# Mutations in a nanobody designed against a DUF952 protein

The target was a DUF952 domain-containing protein from Bacteroidota.

Target sequence: MMLLHHIVTPEWWAKFEGLSHYESETLAQETFIHFSTPEQVEGTLNRFFVGVPRLILLHINQDLLEAELKFESAGDHGVFPHLYGKLNMSAVTQVEVIQPDTDGIWKR

Starting nanobody (VHH), numbered sequentially along the chain: QLQLVESGGGLVQAGGSLRLSCTASGSALIMGWFRQGPGKEREFVAVINLEDGIIYYVDSVKGRFTISRDNAKNTLYLQMNSLKSEDTAVYYCAAKVSADRERFYWGKGTRVTVSS

Structure prediction before any mutation:
Amino acid sequence: MMLLHHIVTPEWWAKFEGLSHYESETLAQETFIHFSTPEQVEGTLNRFFVGVPRLILLHINQDLLEAELKFESAGDHGVFPHLYGKLNMSAVTQVEVIQPDTDGIWKR
Amino acid sequence: QLQLVESGGGLVQAGGSLRLSCTASGSALIMGWFRQGPGKEREFVAVINLEDGIIYYVDSVKGRFTISRDNAKNTLYLQMNSLKSEDTAVYYCAAKVSADRERFYWGKGTRVTVSS
Repeated sequence: MMLLHHIVTPEWWAKFEGLSHYESETLAQETFIHFSTPEQVEGTLNRFFVGVPRLILLHINQDLLEAELKFESAGDHGVFPHLYGKLNMSAVTQVEVIQPDTDGIWKR
Repeated sequence: QLQLVESGGGLVQAGGSLRLSCTASGSALIMGWFRQGPGKEREFVAVINLEDGIIYYVDSVKGRFTISRDNAKNTLYLQMNSLKSEDTAVYYCAAKVSADRERFYWGKGTRVTVSS
């Protein structure tokens, strides 16, 4: 089982609770949902979410994904998993609430 | 497209003070300061979430640096007291317009040099 992650605000996540599929805010414009490997989560949090007090970290079983997963270059930051389509909720194995450290830096 | 203009950098002796300013061309949700010292990666210094007023500082500046804002002018300040040589860096103003996954907007930076 390969574990992947998705980072989302609690407010956006709440719109999809109880539904069979999730869409990120970026899916319509970018055609894919941004995922991270466990090793990529801290870097992504600190690039995009400094100052945000609370987030949802989804735990995702890669083997259960319905849409096409591609690992694609994100410039100098490495190769990231992108899901080209909606995320089936049956692939989400845990919904974790995360907060930054007391100095505002995200640590994982 | 949000624009950020910093000012206030300069040369100062250790133990001295400087005040940095950053004026934004529009509204932001989150504003803050990052810095990049010689041979180092850009690092977080201080940030304020303008919705709830919560402020974070990196541990190395707590008690010495104070972030504040003039909302009417869309201006963020960083008061830097008790400066140390390790505070030498280019200081960048940064901002986000939402809590979503989006890149920070960045100013061009203002140089702070702390001499011993």

All structures and outcomes below were predicted computationally, and none was tested by experiment.

## Methionine in place of Lys96, tryptophan in place of Glu102

In the starting nanobody, which served as the first lead, Lys96 hydrogen-bonded to the backbone of target Phe48, and Glu102 only grazed that residue. The candidate ranked far worse, and the model could not place it reliably on the target. Methionine cannot donate the lysine's hydrogen bond, although the bulky tryptophan may also have been responsible.

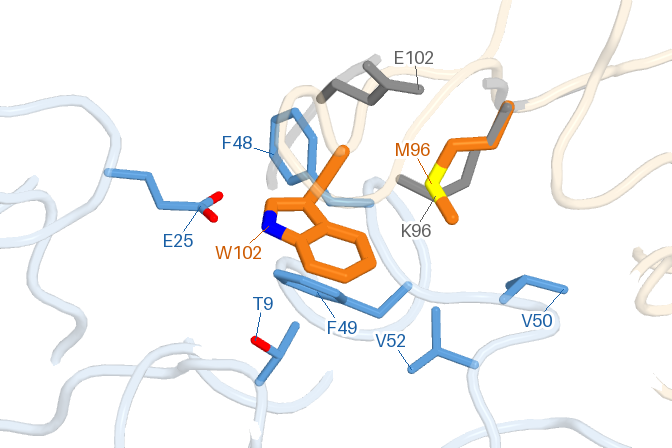
Binder Met96 and Trp102 are overlaid on the earlier pose near target Phe48 and Phe49, with old side chains gray, new ones orange and target residues blue. Dashes in these pictures mark polar contacts in a single prediction; a bond that most other predictions lack is treated as absent in the text.

## Valine in place of Ala99, proline in place of Asp100

Binder Ala99 rested against target Val52, while Asp100 lay against the similarly charged target Glu25. By the model, this candidate was far less likely to bind. No dependable binding mode emerged. Proline may have distorted the loop, or branched valine may have crowded a space suited to alanine.

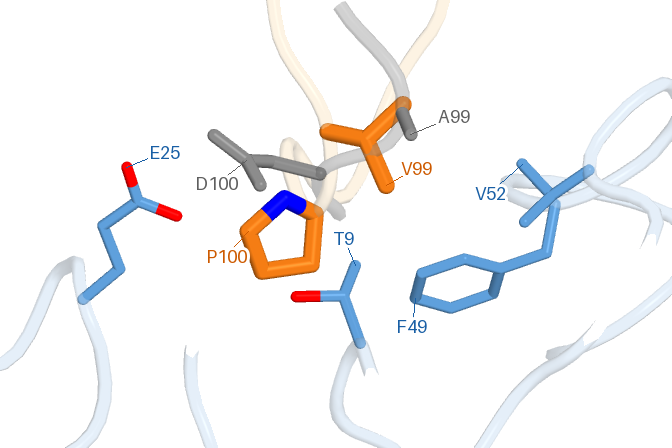
Binder Val99 and Pro100 are shown with target Glu25, Phe49 and Val52.

## Phenylalanine in place of Asn49, arginine in place of Lys96

Both original residues hydrogen-bonded to the target backbone, binder Asn49 at Gly51 and binder Lys96 at Phe48. Replacing them gave a far worse ranking and an uncertain complex. Phenylalanine has no side-chain donor, and arginine presents its donors differently from lysine, so either bond could have been lost.

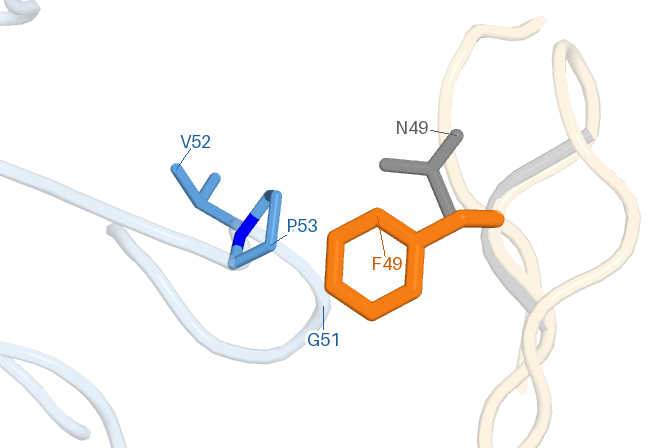
Phenylalanine in place of binder Asn49 is overlaid on the earlier pose beside target Gly51, Val52 and Pro53.

## Leucine in place of Lys96, serine in place of Ala99

These mutations replaced the lysine bonded to target Phe48 and the alanine touching target Val52. Predicted binding became far less likely, with no trustworthy arrangement of the chains. Loss of the lysine's hydrogen bond was again plausible, but its effect could not be separated from that of a polar serine beside valine.

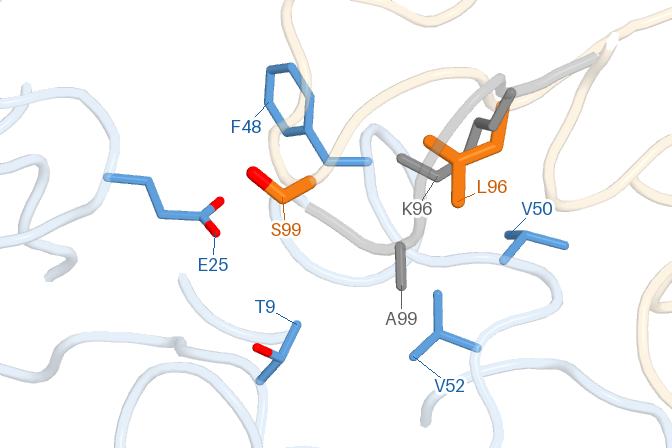
Binder Leu96 and Ser99 are superimposed on the earlier pose near target Phe48, Val50 and Val52.

## Alanine in place of Glu102

Binder Glu102 made only marginal contact with target Phe48. This single mutation ranked far worse than the current lead and left the nanobody's position unresolved. So faint a contact did not explain the loss; the glutamate may instead have supported the shape of its own loop.

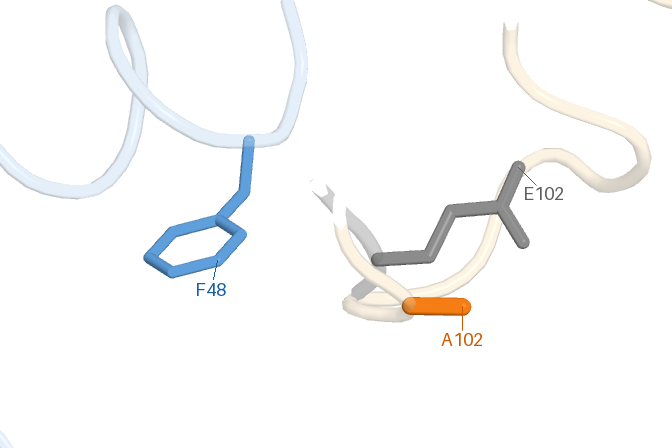
Alanine in place of binder Glu102 is shown beside target Phe48.

## Histidine in place of Asp100, serine in place of Arg101

Binder Asp100 adjoined target Glu25, while Arg101 hydrogen-bonded to target His34 and lay against His34, Phe48 and Phe49. The model judged the candidate far less likely to bind and found no convincing placement. Serine was probably too short to cover this aromatic patch, although the histidine may have contributed.

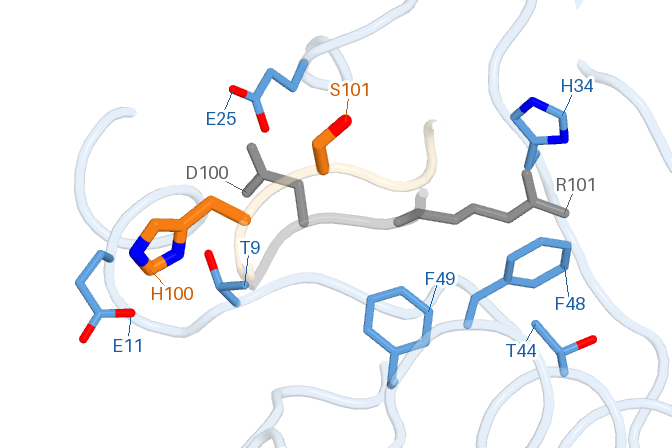
Binder His100 and Ser101 are shown with target Glu25, His34, Phe48 and Phe49.

## Glutamate in place of Asp52, tyrosine in place of Arg101

Binder Asp52 scarcely reached target Pro53, whereas Arg101 occupied the patch formed by target His34, Phe48 and Phe49. The candidate ranked better and became the current lead, carrying both mutations forward.

Tyr101 gave up the hydrogen bond to target His34 but still touched all three rings, added target His6, Ile7 and Thr44, and hydrogen-bonded to the Ile7 backbone. Glu52 settled against target Pro53, despite approaching the like charge of target Glu11. Binder Ile54 and Tyr56 gained contacts with target Pro53 and Gly51, respectively, while binder Ile30 and Ala99 lost target Val52, and binder Phe34 lost target Val50. A ring with a polar tip plausibly suited an aromatic pocket with accessible backbone, but neither mutation was tested alone.

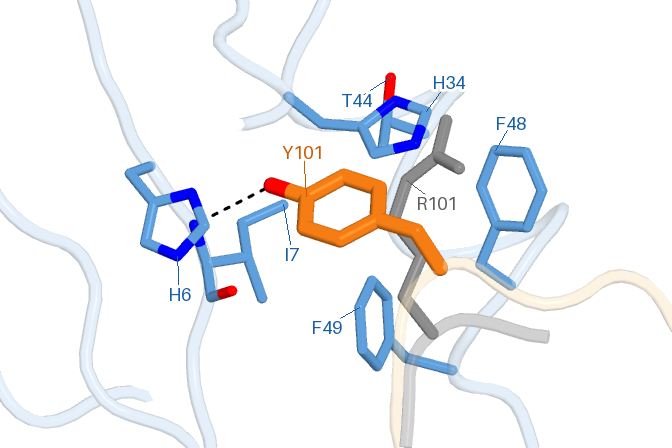
Tyrosine in place of binder Arg101 is shown among target His6, Ile7, His34, Thr44, Phe48 and Phe49.

## Glutamine in place of Asn49, glycine in place of Glu52

In the current lead, Asn49 bonded to the backbone of target Gly51, and Glu52 touched target Pro53. The double mutation ranked far worse, yielding no reliable complex. Glutamine's extra methylene may have displaced the amide, while glycine removed a contacting side chain and could have loosened the loop.

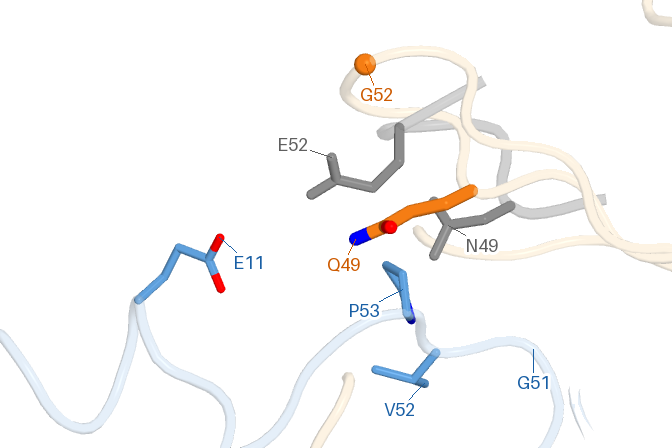
Binder Gln49 and Gly52 are shown near target Glu11, Gly51 and Pro53.

## Leucine in place of Ile30

Binder Ile30 sat against target Gly51. Its isomer made the nanobody far less likely to bind, by the model. Leu30 only brushed target Val50, Gly51 and Val52. Although binder Tyr56 gained target Thr102, binder Asn49 lost its hydrogen bond and Glu52 lost contact with target Pro53. Isoleucine's branching close to the backbone apparently helped seat this part of the interface.

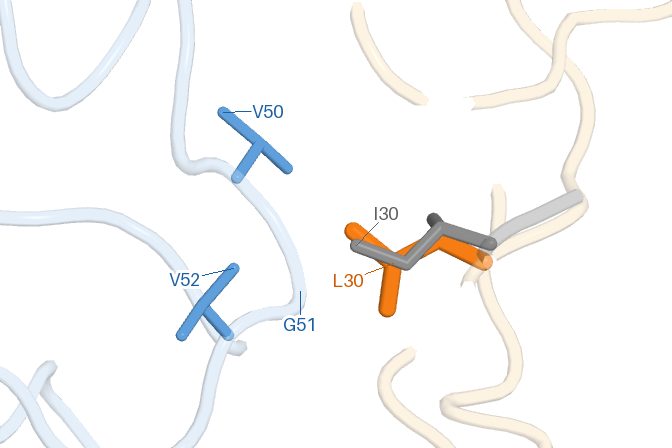
Leucine in place of binder Ile30 is shown with target Val50, Gly51 and Val52.

## Aspartate in place of Glu52, isoleucine in place of Arg103

Binder Glu52 contacted target Pro53, and Arg103 leaned on target Phe48. The candidate fell far below the current lead and could not be positioned with confidence. The restored aspartate may have fallen short of the proline, or branched isoleucine may have fitted poorly where a flexible chain had been.

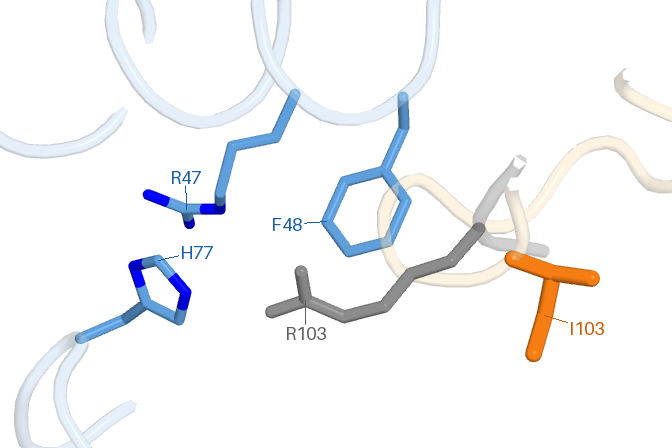
Isoleucine in place of binder Arg103 is overlaid on the earlier pose near target Arg47, Phe48 and His77.

## Leucine in place of Ile30, phenylalanine in place of Tyr56

Both original binder residues touched target Gly51, and Tyr56 also met target Asp103 and Gly104. Binding was predicted to be far less likely, and the geometry was uncertain. Leu30 alone had already caused a large loss, so the result said little about the tyrosine's hydroxyl.

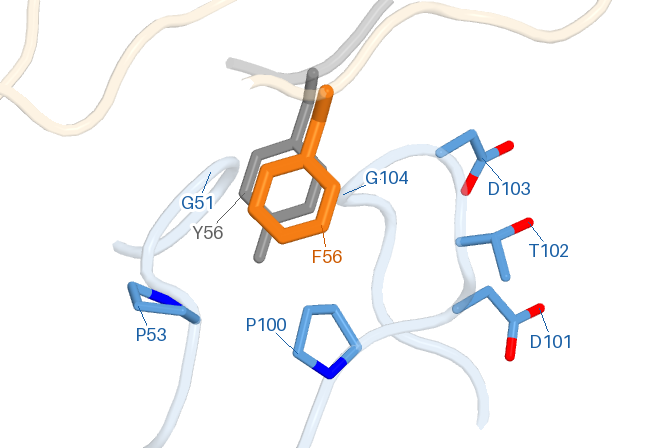
Phenylalanine in place of binder Tyr56 is shown with target Gly51, Thr102, Asp103 and Gly104.

## Histidine in place of Tyr56, tyrosine in place of Ser98

Binder Tyr56 spanned target Gly51, Asp103 and Gly104, whereas Ser98 had no persistent partner on the target. This pair ranked far worse, without a credible binding mode. The smaller histidine may have bridged the two target loops poorly, or the new tyrosine may have disturbed its own loop.

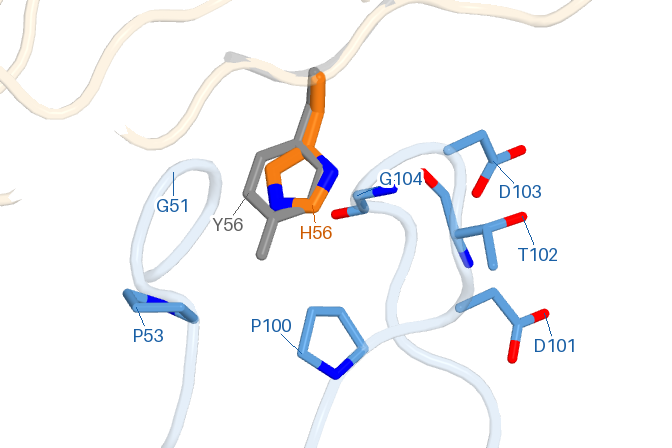
Histidine in place of binder Tyr56 is superimposed on the earlier pose near target Gly51, Asp103 and Gly104.

## Arginine in place of Ile30, leucine in place of Arg103

Binder Ile30 and Arg103 contacted target Gly51 and Phe48, respectively. The model rated the candidate far less likely to bind and left its orientation in doubt. Position 30 had not tolerated even leucine, making a long, charged residue there a reasonable suspect, though Leu103 could not be excluded.

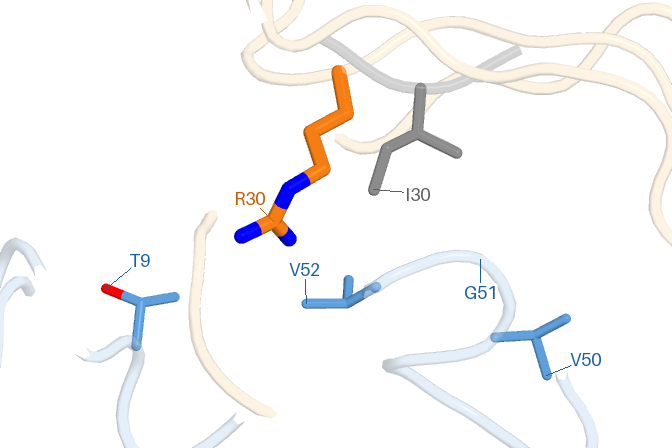
Arginine in place of binder Ile30 is shown near target Val50, Gly51 and Val52.

## Serine in place of Asp100

In the current lead, Asp100 touched target Thr26 and held its negative charge near target Glu25. The candidate ranked better and was adopted as the lead. Ser100 made only glancing contacts with target Glu25, Thr26, Phe48 and Phe49, so the gain probably came from relieving repulsion. Proline and histidine had also removed the charge, but their shapes or accompanying mutations may have outweighed that benefit.

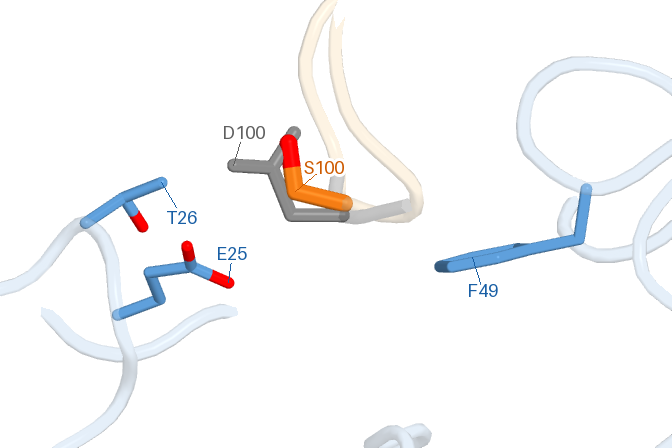
Serine in place of binder Asp100 is shown with target Glu25, Thr26 and Phe49.

## Valine in place of Ile54, glutamate in place of Arg103

Binder Ile54 rested on target Pro53, and Arg103 on target Phe48. By the model, this candidate was more likely to bind, and both mutations entered the current lead.

Val54 and Glu103 preserved those contacts, Glu103 added a salt bridge to target Arg47, and binder Tyr101 regained contact with target Phe48. Reversing the charge beside a target arginine was the likeliest explanation, and neither isoleucine nor leucine could have offered that pairing. The valine's share was not isolated.

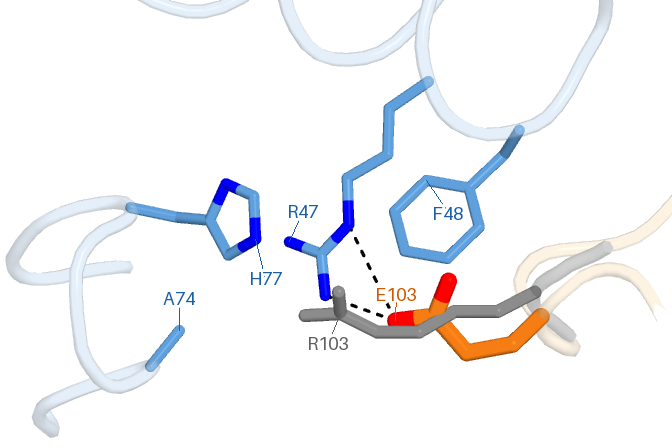
Glutamate in place of binder Arg103 is shown with target Arg47, Phe48 and His77.

## Leucine in place of Asn49, methionine in place of Glu102

Binder Asn49 hydrogen-bonded to target Gly51, while Glu102 lightly touched target Thr26 and Phe48. The ranking was far worse. Leu49 lay against target Pro53 without the hydrogen bond, and Met102 skimmed target Phe48. Binder Ile30, Glu52 and Tyr56 lost target Gly51, Pro53 and Asp103, respectively. Losing the bond may have shifted the interface, although replacing Glu102 alone had also been costly.

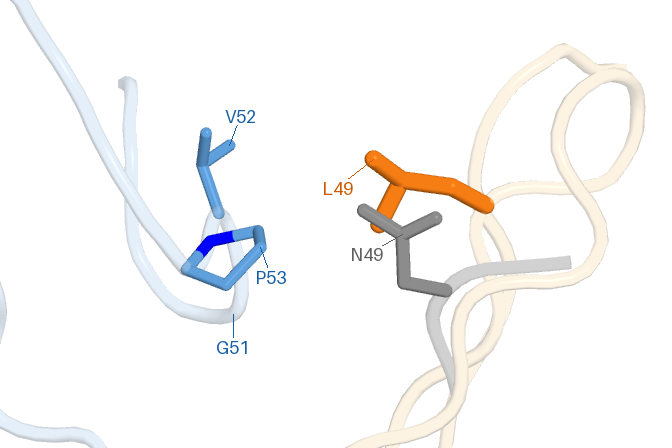
Leucine in place of binder Asn49 is shown beside target Gly51, Val52 and Pro53.

## Leucine in place of Tyr101

Binder Tyr101 filled the target's aromatic pocket and bonded to the backbone of target Ile7. With leucine, modelled binding was far less likely. Leu101 retained target His34, Phe48 and Phe49 but lost His6, Ile7, Thr44 and the hydrogen bond. This isolated mutation suggested that hydrophobicity was insufficient without tyrosine's reach or polar tip.

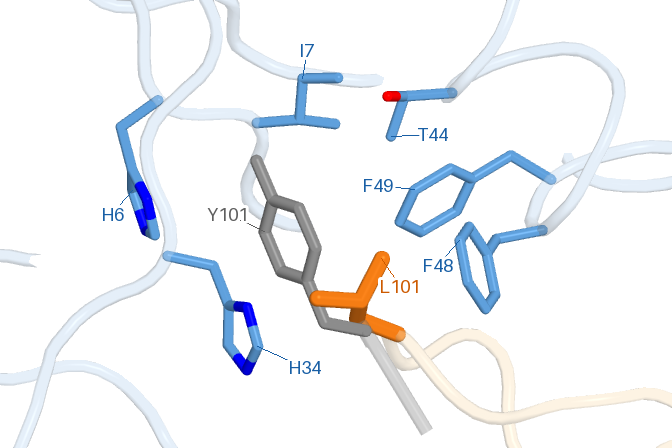
Leucine in place of binder Tyr101 is shown among target His6, Ile7, His34, Thr44, Phe48 and Phe49.

## Phenylalanine in place of Glu52, aspartate in place of Phe104

Binder Glu52 touched target Pro53 near target Glu11, and Phe104 covered target Val50. The candidate ranked far worse than the current lead, and its placement was unreliable. Putting a carboxylate against valine was probably unfavorable, and the ring at position 52 may have been too bulky.

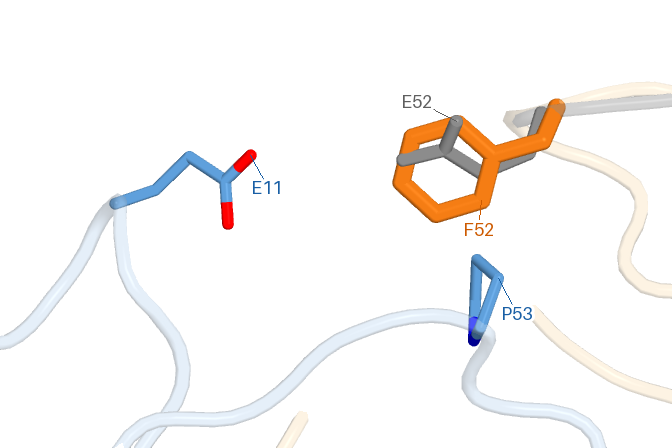
Phenylalanine in place of binder Glu52 is overlaid on the earlier pose near target Glu11 and Pro53.

## The design carrying Glu52, Val54, Ser100, Tyr101 and Glu103

The best design combined these five mutations, ranked far better than the starting nanobody and had a confidently predicted interface.

Final sequence: QLQLVESGGGLVQAGGSLRLSCTASGSALIMGWFRQGPGKEREFVAVINLEEGVIYYVDSVKGRFTISRDNAKNTLYLQMNSLKSEDTAVYYCAAKVSASYEEFYWGKGTRVTVSS

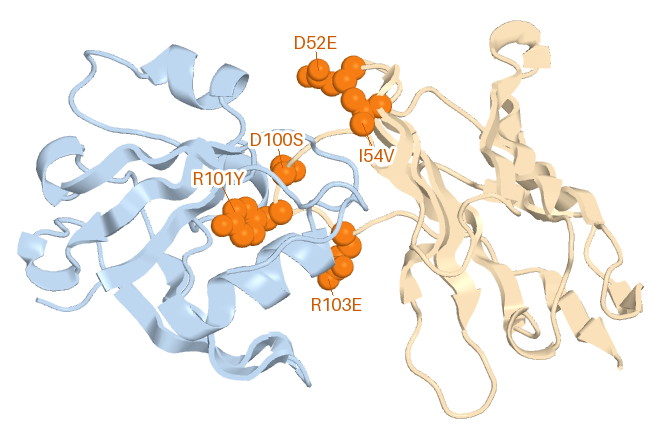
The whole final complex is shown with the target pale blue, the binder pale orange and side chains that differ from the start as orange spheres.

The predictions favored a binder that closely followed the target segment from Arg47 to Pro53. At one end, they preferred tyrosine at binder position 101, reaching across the aromatic pocket to the backbone of target Ile7. Charge also appeared to matter, with small, neutral Ser100 near target Glu25 and acidic Glu103 opposite target Arg47.

Along the segment, binder Lys96 and Asn49 supplied hydrogen bonds to the target backbone, although neither was mutated alone. Hydrophobic binder residues Ile30, Phe44, Val47, Ala99 and Phe104 covered target Val50 to Val52. Binder Glu52 and Val54 met target Pro53, and binder Tyr56 bridged to the target loop around Asp103.

The predictions argued most directly against leucine at binder position 30 or 101, aspartate at 100 and alanine at 102. Paired mutations also suggested avoiding the loss of either donor at 49 and 96, branched hydrophobic residues at 103, and a charge facing target Val50.